Variants of a minibinder against dihydroneopterin aldolase

The surface of dihydroneopterin aldolase covered by this binder had two parts. One ran from a strand tryptophan through a helical phenylalanine to a loop bearing a glutamate, and the other was a proline-containing loop offering both nonpolar side chains and backbone groups. The 86-residue binder lay across them with its first and third helices. All structures and binding outcomes described here were predicted by computer, and none was measured.

Target sequence: MQSLLSHPSLMDCRRLFLRDYEVWINIGVHDFEKKGEQRVLINVDLYIPLAVSTPKDDELDEVVDYDFIRRTIGLRVKQGHIHLQETLCDDILALMLAHPRVRAARVSTEKPDVYPDCDAVGCEVFGIAEPK

Starting binder sequence: SEARRVRFLMRVLQRWIDDYLLEEVPEDEQRRALAEIAALLAGGPTPETAQAALRFLRAFNVEFRRRERRGGGRGGRRHRHRRRHR

In silico complex, binder last:
């Protein structure tokens, strides 16, 4: 996935990312998707200002922990059936942007097991956190 | 759960067989693909064997389509309105 660190609004940020995080979830509106779990691959980029994420003492509390991304996704996907990939994608984005150190985020989801003649069908969204 | 994962994967496998294999592939190649799928599932479906069957059928479909492009194909396709006669 391409980085946005060259964008004028993000040049003072660090990119923290989760790549191809596989979850098995109950998602979809079609009959073949209901009452089962399918794998979904989730990708997240967080853009975090260097001013609030540059460690001086090599300690975890000086940065955003990528376990935050995995834990937050896990909690969201366990909240029951999800109909649309857009809903999951938007909800993860909102949860990422709610973190006080996150300036911007990109989230994508994809279902790799829907069609035999393409690698996946997916959704991607980008957002910038509102000013505090 | 493992059972819910198998349920989804087997439903997808059936859809791929019905919509792509049986509709688009000549009968002799259909029989070969179905025999391989049966072999992969011989001990009963698990998430692992069901995913292996899906991987096989995806690779089969990619190869079949590649041969169709190189060989000029047998003409147009109609997914819902026509059957292959081989």
């Amino acid at each position: 996935m391409q980085s946005l660190l060259s964008h004028p609004s993000l040049m003072d940020c660090r990119r923290l990312f989760l790549r191809d995080y596989e979850v098995w979830i109950n998602i979809g509106v079609h009959d073949f998707e209901k009452k089962g779990e399918q794998r979904v691959l989730i990708n997240v980029d967080l853009y975090i200002p260097l001013a609030v994420s540059t460690p001086k003492d090599d300690e975890l509390d000086e940065v955003v922990d990528y376990d935050f991304i995995r834990r937050t996704i896990g909690l969201r996907v366990k909240q029951g059936h999800i109909h649309l990939q857009e809903t999951l994608c938007d909800d993860i984005l909102a949860l990422m942007l709610a973190h006080p150190r996150v300036r911007a985020a990109r989230v994508s989801t994809e279902k790799p097991d829907v069609y035999p003649d393409c690698d996946a069908v997916g959704c991607e969204v980008f957002g910038i956190a509102e000013p505090k | 759960s493992e059972a819910r994962r198998v349920r989804f994967l087997m439903r997808v496998l059936q859809r791929w067989i019905d919509d792509y294999l049986l509709e688009e592939v000549p009968e002799d190649e259909q029989r070969r693909a179905l025999a391989e799928i049966a072999a992969l599932l011989a001990g009963g479906p698990t998430p692992e064997t069901a995913q292996a069957a899906l991987r096989f059928l995806r690779a089969f479909n990619v190869e079949f389509r590649r041969r169709e492009r190189r060989g000029g194909g047998r003409g147009g396709r109609r997914h819902r309105h026509r059957r292959r006669h081989r």

Each variant was made from the best design so far, called the template, and its changes were kept only if it outranked that template. Changed residues always belong to the binder, and their contact partners to the target.

The first variant was p.Arg5Ala + p.Arg65Pro. Arg5 had rested on target Trp24 and formed a salt bridge with Glu37, while Arg65 had grazed Asp117. Predicted binding was far weaker than the template's. No reliable bound arrangement emerged. Lost packing at position 5, a proline disturbing the third helix, or both may have been responsible.

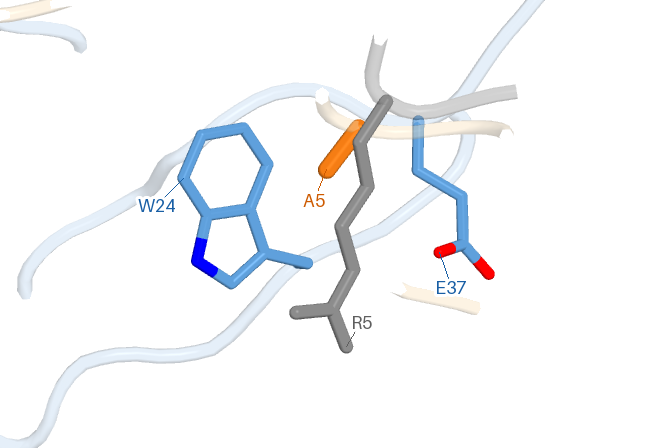
The p.Arg5Ala change beside target Trp24 and Glu37, with the old side chain gray, the new one orange and target residues blue. In every panel, a dashed line is a polar contact in that particular model; the text follows the consensus of the predictions, so the two can differ.

The change p.Trp16Tyr replaced a first-helix ring that lay along target Asp113 to Pro116 and hydrogen-bonded to the Val114 backbone. It made the binder bind worse in the prediction. The variant could not be placed with confidence, but tyrosine probably could not reproduce the indole's breadth and hydrogen-bond geometry.

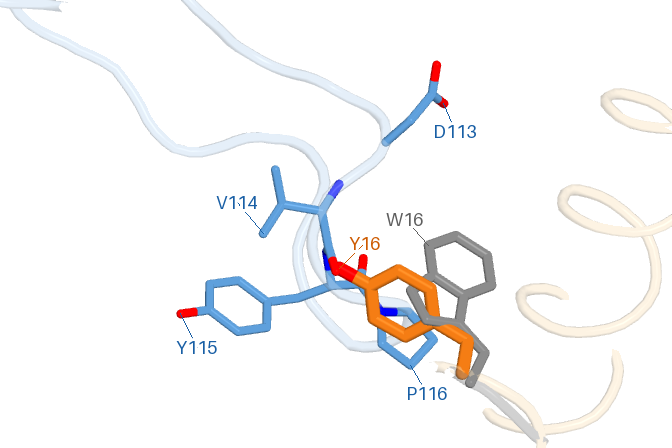
The p.Trp16Tyr variant overlaid on the template's pose, with target Asp113 to Pro116.

In p.Phe8Lys, the original first-helix ring had nestled among target Phe32, Glu33, Glu37 and Gln38. After the change, the binder showed a loss in computed affinity. Its position was uncertain. Despite the nearby glutamates, a flexible, charged chain seemed a poor substitute for the ring.

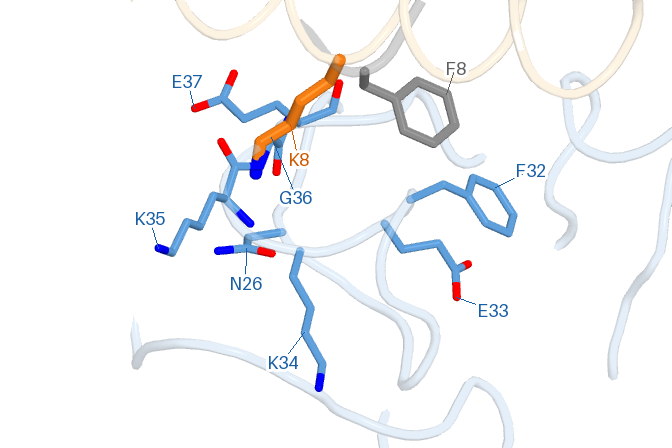
The p.Phe8Lys variant overlaid on the template's pose, with target Asn26 and Phe32 to Glu37.

The change p.Arg11Ala shortened a first-helix residue that touched target Phe32 and hydrogen-bonded to the backbones of Asp31 and Lys34. The complex was predicted to form more readily, and this variant became the template. Ala11 sat against target Lys35, binder Phe8 gained contact with target Gly36, and binder Arg4 stopped packing against Lys35. A small side chain may have let the helix settle better, outweighing the lost hydrogen bonds.

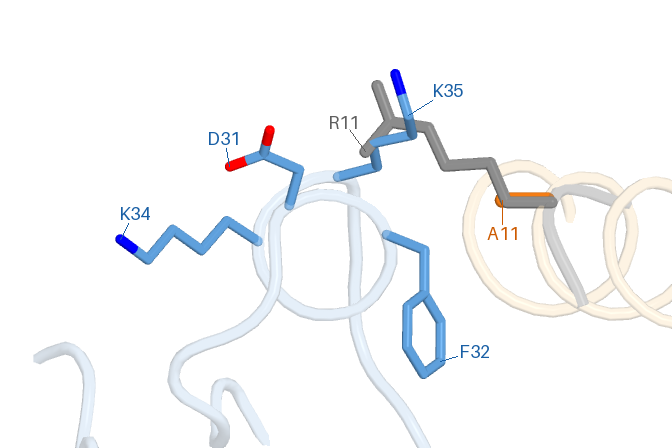
The p.Arg11Ala change with target Asp31, Phe32, Lys34 and Lys35.

Near the start of that helix, p.Arg4Ser replaced a residue that hydrogen-bonded to target Asn26, leaned on Gly36 and Glu37, and shared a backbone hydrogen bond with Glu37. Set against the template, its modelled binding was superior, and the change was kept. Ser4 touched Glu37 and hydrogen-bonded to its backbone, suggesting that a short polar group suited the close approach to this loop.

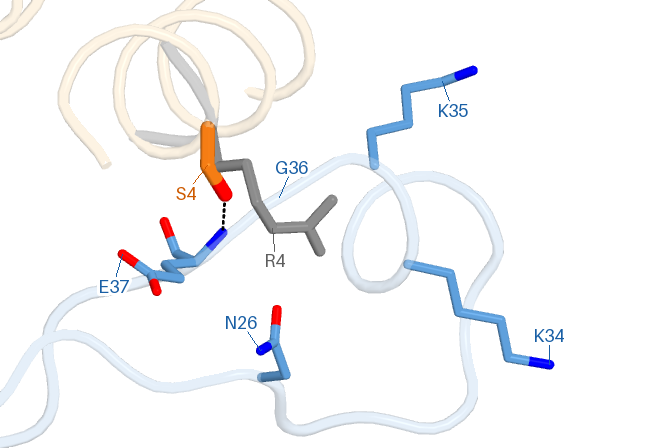
The p.Arg4Ser change with target Asn26 and Lys34 to Glu37.

Next came p.Ser1Lys + p.Phe8Leu + p.Gln51Trp. Ser1 had made a backbone hydrogen bond to target Glu37, Phe8 had occupied the site between Phe32 and Gln38, and third-helix Gln51 had touched Trp24. This binder was predicted to bind far more weakly than the template. No dependable pose was obtained. Loss of the ring at position 8 was a plausible cause, though inseparable from the other changes.

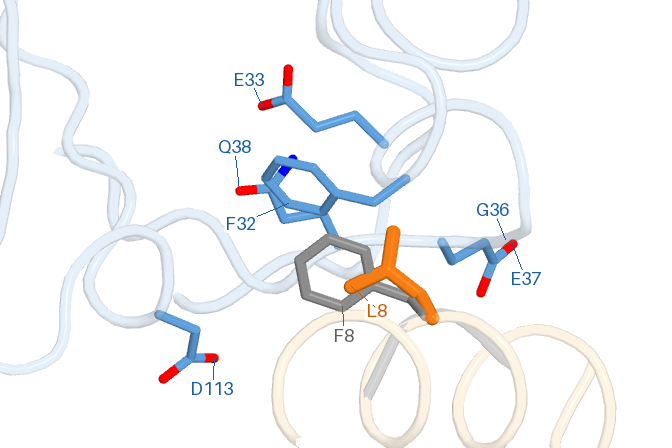
The p.Phe8Leu change with target Phe32, Glu33, Gly36 to Gln38 and Asp113.

The variant p.Ser1Thr + p.Phe8Gln + p.Leu54Arg altered the same Glu37 partner and the same ring, along with third-helix Leu54, which had brushed target Asp113. Its computed binding was much weaker than the template's. The new contacts could not be assigned. Polar glutamine may have failed to replace the ring's packing, although the other changes could also have contributed.

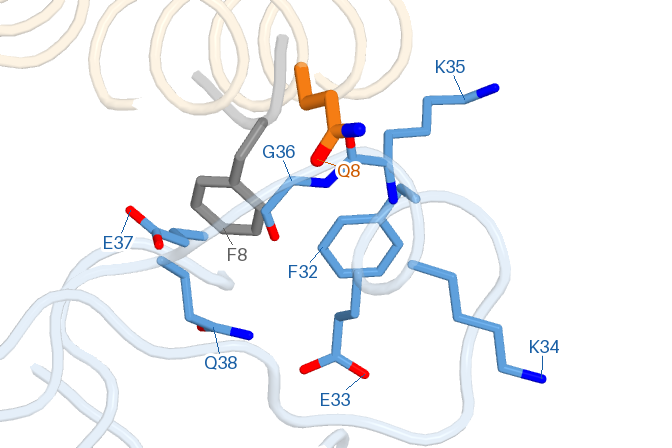
The p.Phe8Gln change overlaid on the template's pose, with target Phe32 to Gln38.

The single change p.Phe8Trp enlarged the ring that contacted target Phe32, Glu33, Gly36, Glu37 and Gln38. It made predicted binding far worse. Trp8 retained those partners and reached Asp113, but binder Val12 lost contact with target Phe32. The larger ring may have wedged the helix away, implying that shape mattered here as well as aromatic character.

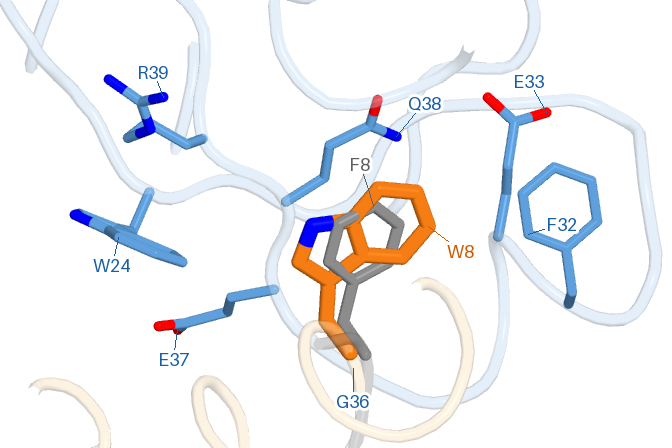
The p.Phe8Trp change with target Trp24, Phe32, Glu33 and Gly36 to Arg39.

In the third helix, p.Arg58Lys exchanged a residue that hydrogen-bonded to the backbones of target Pro112, Tyr115 and Cys118. The binder showed a gain in predicted affinity and became the template. Lys58 bonded to the backbones of Pro112, Cys118 and Asp119 and lay against Pro116. Binder Phe8 also reached target Asp113, and binder Arg65 formed a salt bridge with target Asp117. The compact ammonium group probably fitted the loop's carbonyls better than the broad guanidinium.

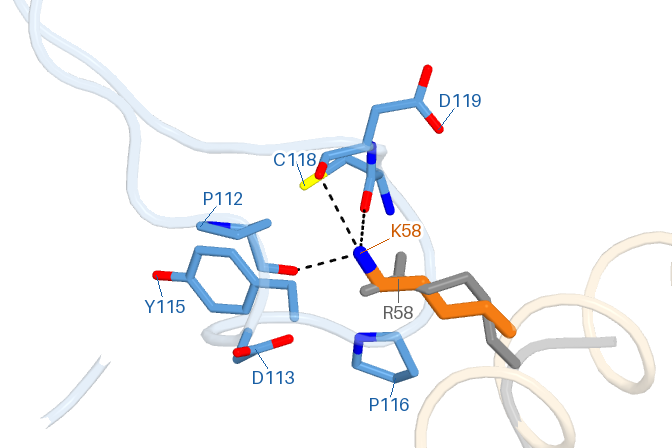
The p.Arg58Lys change with target Pro112, Tyr115, Pro116, Cys118 and Asp119.

In p.Arg7Ala + p.Leu9Tyr + p.Asn61Asp, Arg7 had hydrogen-bonded to the target Lys35 backbone, Leu9 had rested on Trp24, and Asn61 had skimmed Pro116 and Asp117. The complex was expected to form much less readily. All three new residues made only glancing contacts. Binder Phe8 and Gln51 lost their packing with target Asp113 and Trp24, respectively, and binder Arg65 lost its salt bridge. Crowding by tyrosine near Trp24, or repulsion between binder Asp61 and target Asp117, could explain this.

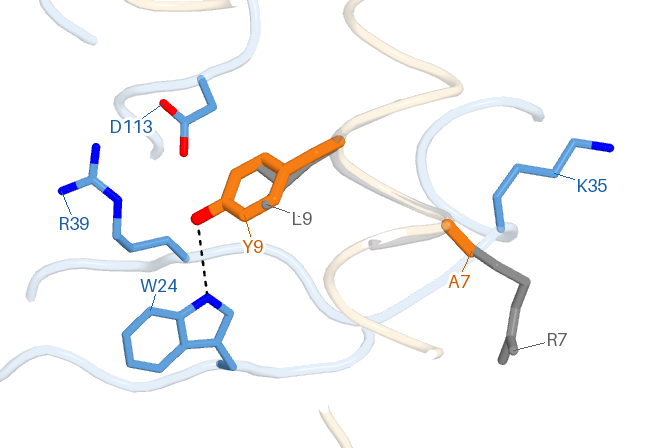
The p.Leu9Tyr and p.Arg7Ala changes with target Trp24, Lys35, Arg39 and Asp113.

The pair p.Tyr20Glu + p.Lys58Glu replaced two residues touching target Pro116, of which Lys58 also bonded to the surrounding backbone. Against the template, modelled binding was greatly inferior. The complex had no well-defined arrangement. Glutamate cannot donate lysine's hydrogen bonds, and added negative charge probably sat poorly beside this aspartate-rich loop.

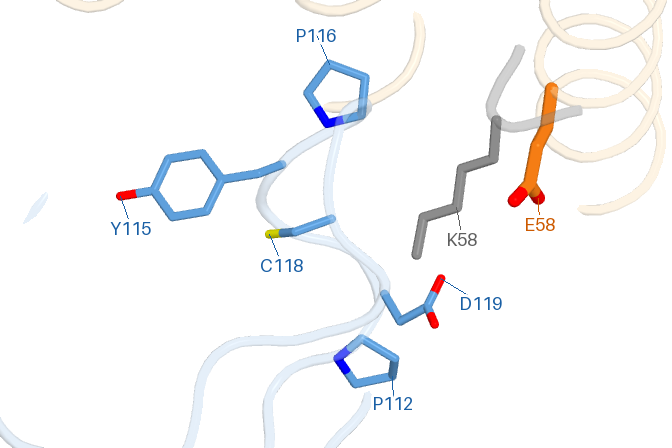
The p.Lys58Glu change with target Pro112, Tyr115, Pro116, Cys118 and Asp119.

The change p.Arg5Lys altered the residue that lay on target Trp24 and paired with Glu37. This binder was predicted to bind about as strongly as the template, which was retained. Lys5 kept the Trp24 contact without the salt bridge, suggesting that the ion pair was dispensable when a long, positive side chain remained.

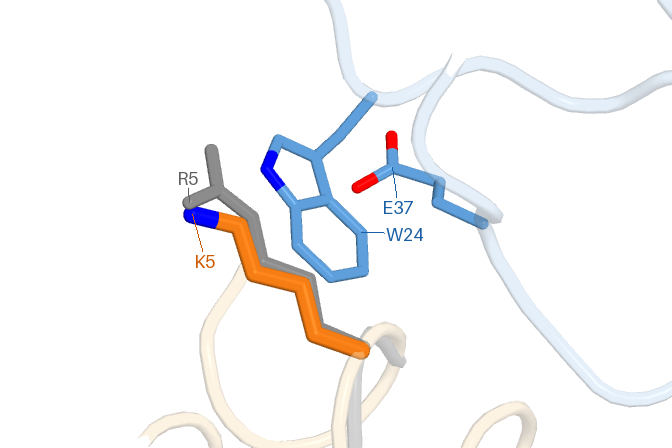
The p.Arg5Lys change with target Trp24 and Glu37.

In p.Leu9Met + p.Arg15Ile + p.Leu54Trp, Leu9 had contacted target Trp24, Arg15 had touched Phe32 and bonded to the Val114 backbone, and Leu54 had rested against Asp113. Predicted binding was far weaker than the template's. No trustworthy pose resulted. Isoleucine's inability to make arginine's hydrogen bond, or tryptophan's bulk beside the loop, may have mattered, but no single change could be blamed.

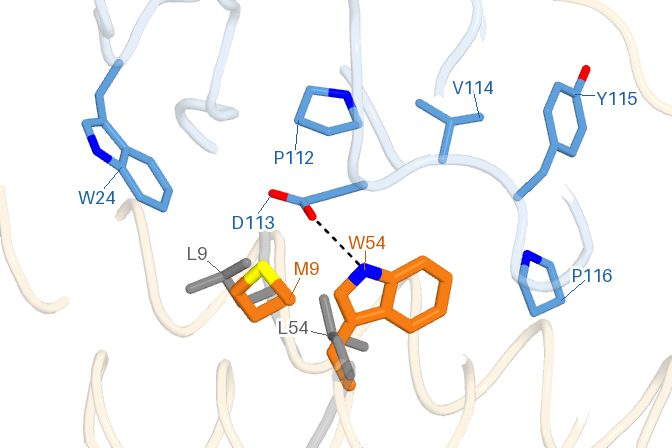
The p.Leu54Trp and p.Leu9Met changes with target Trp24 and Pro112 to Pro116.

The change p.Ser4Gln lengthened the residue that touched target Glu37 and hydrogen-bonded to its backbone. It made computed binding worse. Gln4 preserved the packing and the bond between the two backbones but lost the side-chain hydrogen bond. Like arginine, glutamine was probably too long to take the place of serine's hydroxyl.

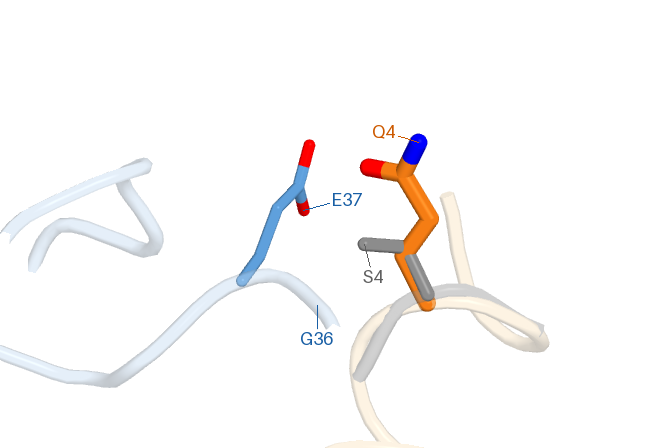
The p.Ser4Gln change with target Gly36 and Glu37.

In p.Val12Ala + p.Pro47Val + p.Asn61Leu, Val12 had touched target Phe32, Pro47 had lacked a steady partner, and Asn61 had only brushed Pro116 and Asp117. The binder showed a gain in modelled affinity, and all three changes were carried forward. Ala12 stayed on Phe32, joined by binder Ala11, while Val47 met Trp24 and Leu61 met Pro116. Binder Gln51 and Leu54 lost their packing, and binder Lys58 lost its bond to target Asp119. New nonpolar contacts from the third helix may have outweighed those losses.

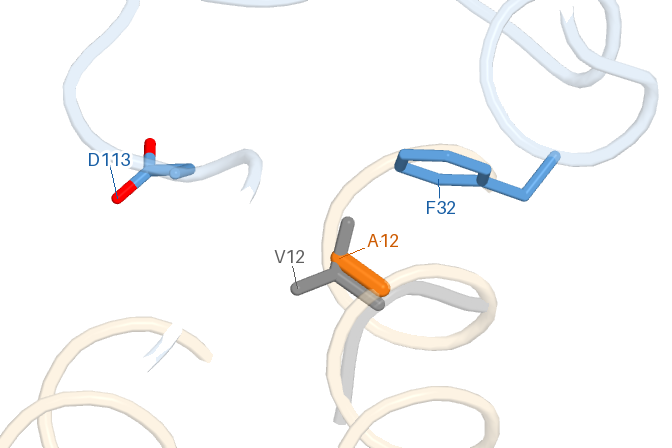
The p.Val12Ala change with target Phe32 and Asp113.

On its own, p.Arg7Ala removed the first-helix side chain that bonded to the backbone of target Lys35. The complex was predicted to form about as readily, so the template stood. Ala7 scarcely reached Lys35, implying that the hydrogen bond had contributed little overall.

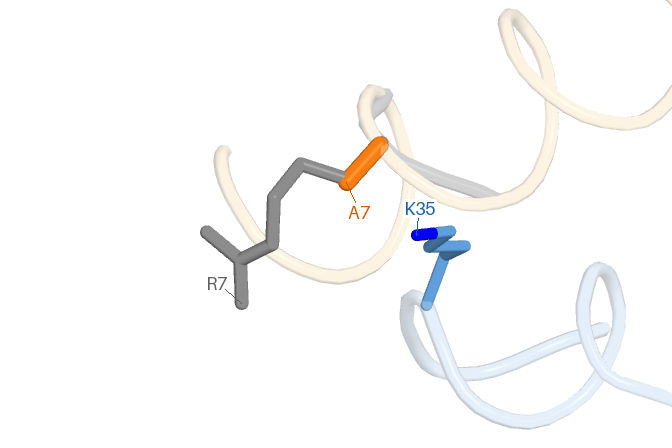
The p.Arg7Ala change with target Lys35.

The pair p.Ser4Arg + p.Arg5Ile replaced two partners of target Glu37, with Arg5 also lying on Trp24. Compared with the template, its predicted binding was far inferior. Arg4 regained its bond to Asn26, and Ile5 touched Trp24 but made no salt bridge. Binder Ala11 and Val47 lost target Phe32 and Trp24, respectively, and binder Arg65 lost its salt bridge. Such scattered losses suggested that the whole binder had shifted.

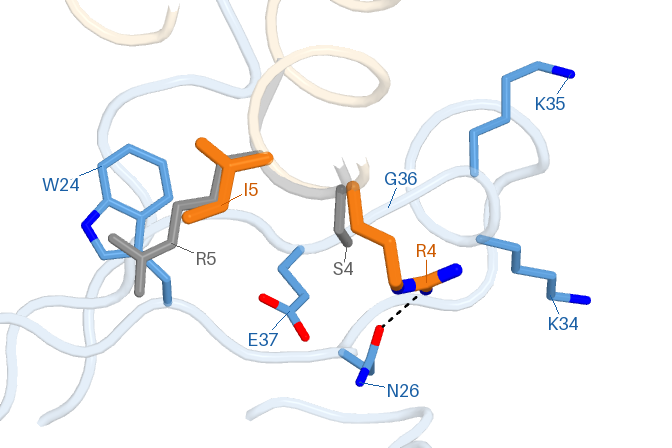
The p.Ser4Arg and p.Arg5Ile changes with target Trp24, Asn26 and Lys34 to Glu37.

The change p.Ala12Val restored valine where alanine had touched target Phe32. This binder was expected to bind about as strongly as the template and was not kept. Val12 still met Phe32, although binder Phe8 and Trp16 lost target Asp113 and binder Lys58 lost its bond to target Pro112. Either small residue seemed acceptable, so the earlier three-change gain more likely arose at position 47, position 61 or both.

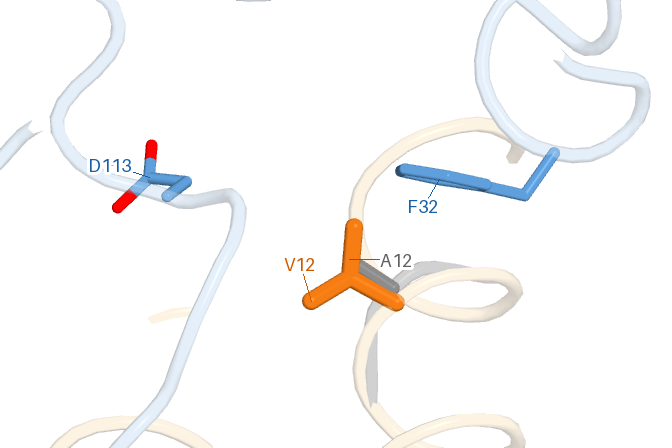
The p.Ala12Val change with target Phe32 and Asp113.

In p.Arg7Ala + p.Val62Arg, Arg7 had bonded to the target Lys35 backbone, while third-helix Val62 had made no lasting contact. Predicted binding was stronger than the template's, and both changes were kept. Ala7 only grazed Lys35, whereas Arg62 bonded to the Cys118 backbone and formed a salt bridge with Asp119. Binder Ser4 also regained its main-chain bond to target Glu37. Because p.Arg7Ala alone had been neutral, the gain probably came from Arg62 complementing the acidic loop.

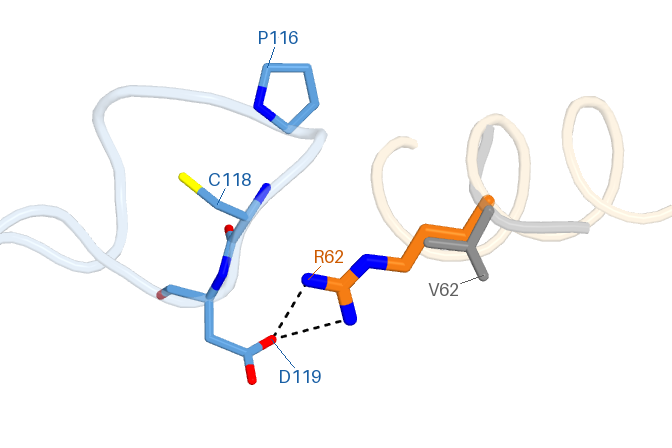
The p.Val62Arg change with target Pro116, Cys118 and Asp119.

This last variant was the best overall, with a confidently modelled interface and far better predicted binding than the start. It carried p.Arg4Ser + p.Arg7Ala + p.Arg11Ala + p.Val12Ala + p.Pro47Val + p.Arg58Lys + p.Asn61Leu + p.Val62Arg.

Final binder sequence: SEASRVAFLMAALQRWIDDYLLEEVPEDEQRRALAEIAALLAGGPTVETAQAALRFLKAFLREFRRRERRGGGRGGRRHRHRRRHR

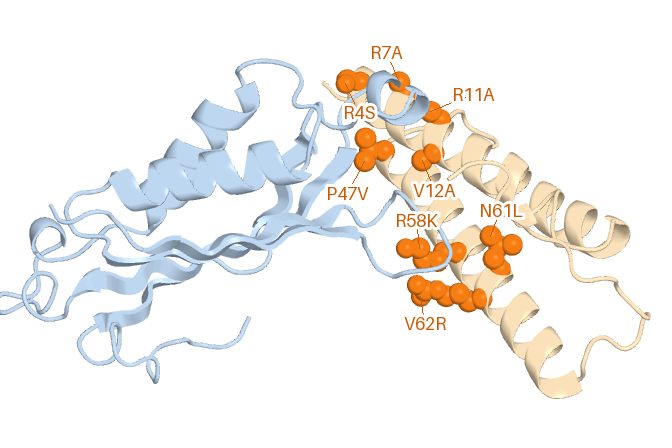
The whole final complex, with the target pale blue, the binder pale orange and side chains that differ from the start shown as orange spheres.

On the binder's first helix, the predictions favored phenylalanine at position 8, beside target Phe32 and Glu37, and tryptophan at 16, along target Asp113 to Pro116. They preferred small residues nearby: serine at 4, alanine at 11, and alanine or valine at 12. Position 5 accepted arginine or lysine against target Trp24, and position 7 did not need its arginine. On the third helix, they favored lysine at 58 and arginine at 62, facing the target's acidic loop, and the nonpolar pair Val47 and Leu61, tested only together, against target Trp24 and Pro116.

The predictions disfavored a larger or charged residue at binder position 8, tyrosine at 16 and long side chains at 4. On the less certain evidence of combined changes, they also argued against acidic residues facing the acidic loop, bulkier residues at 9 or 54, and proline at 65.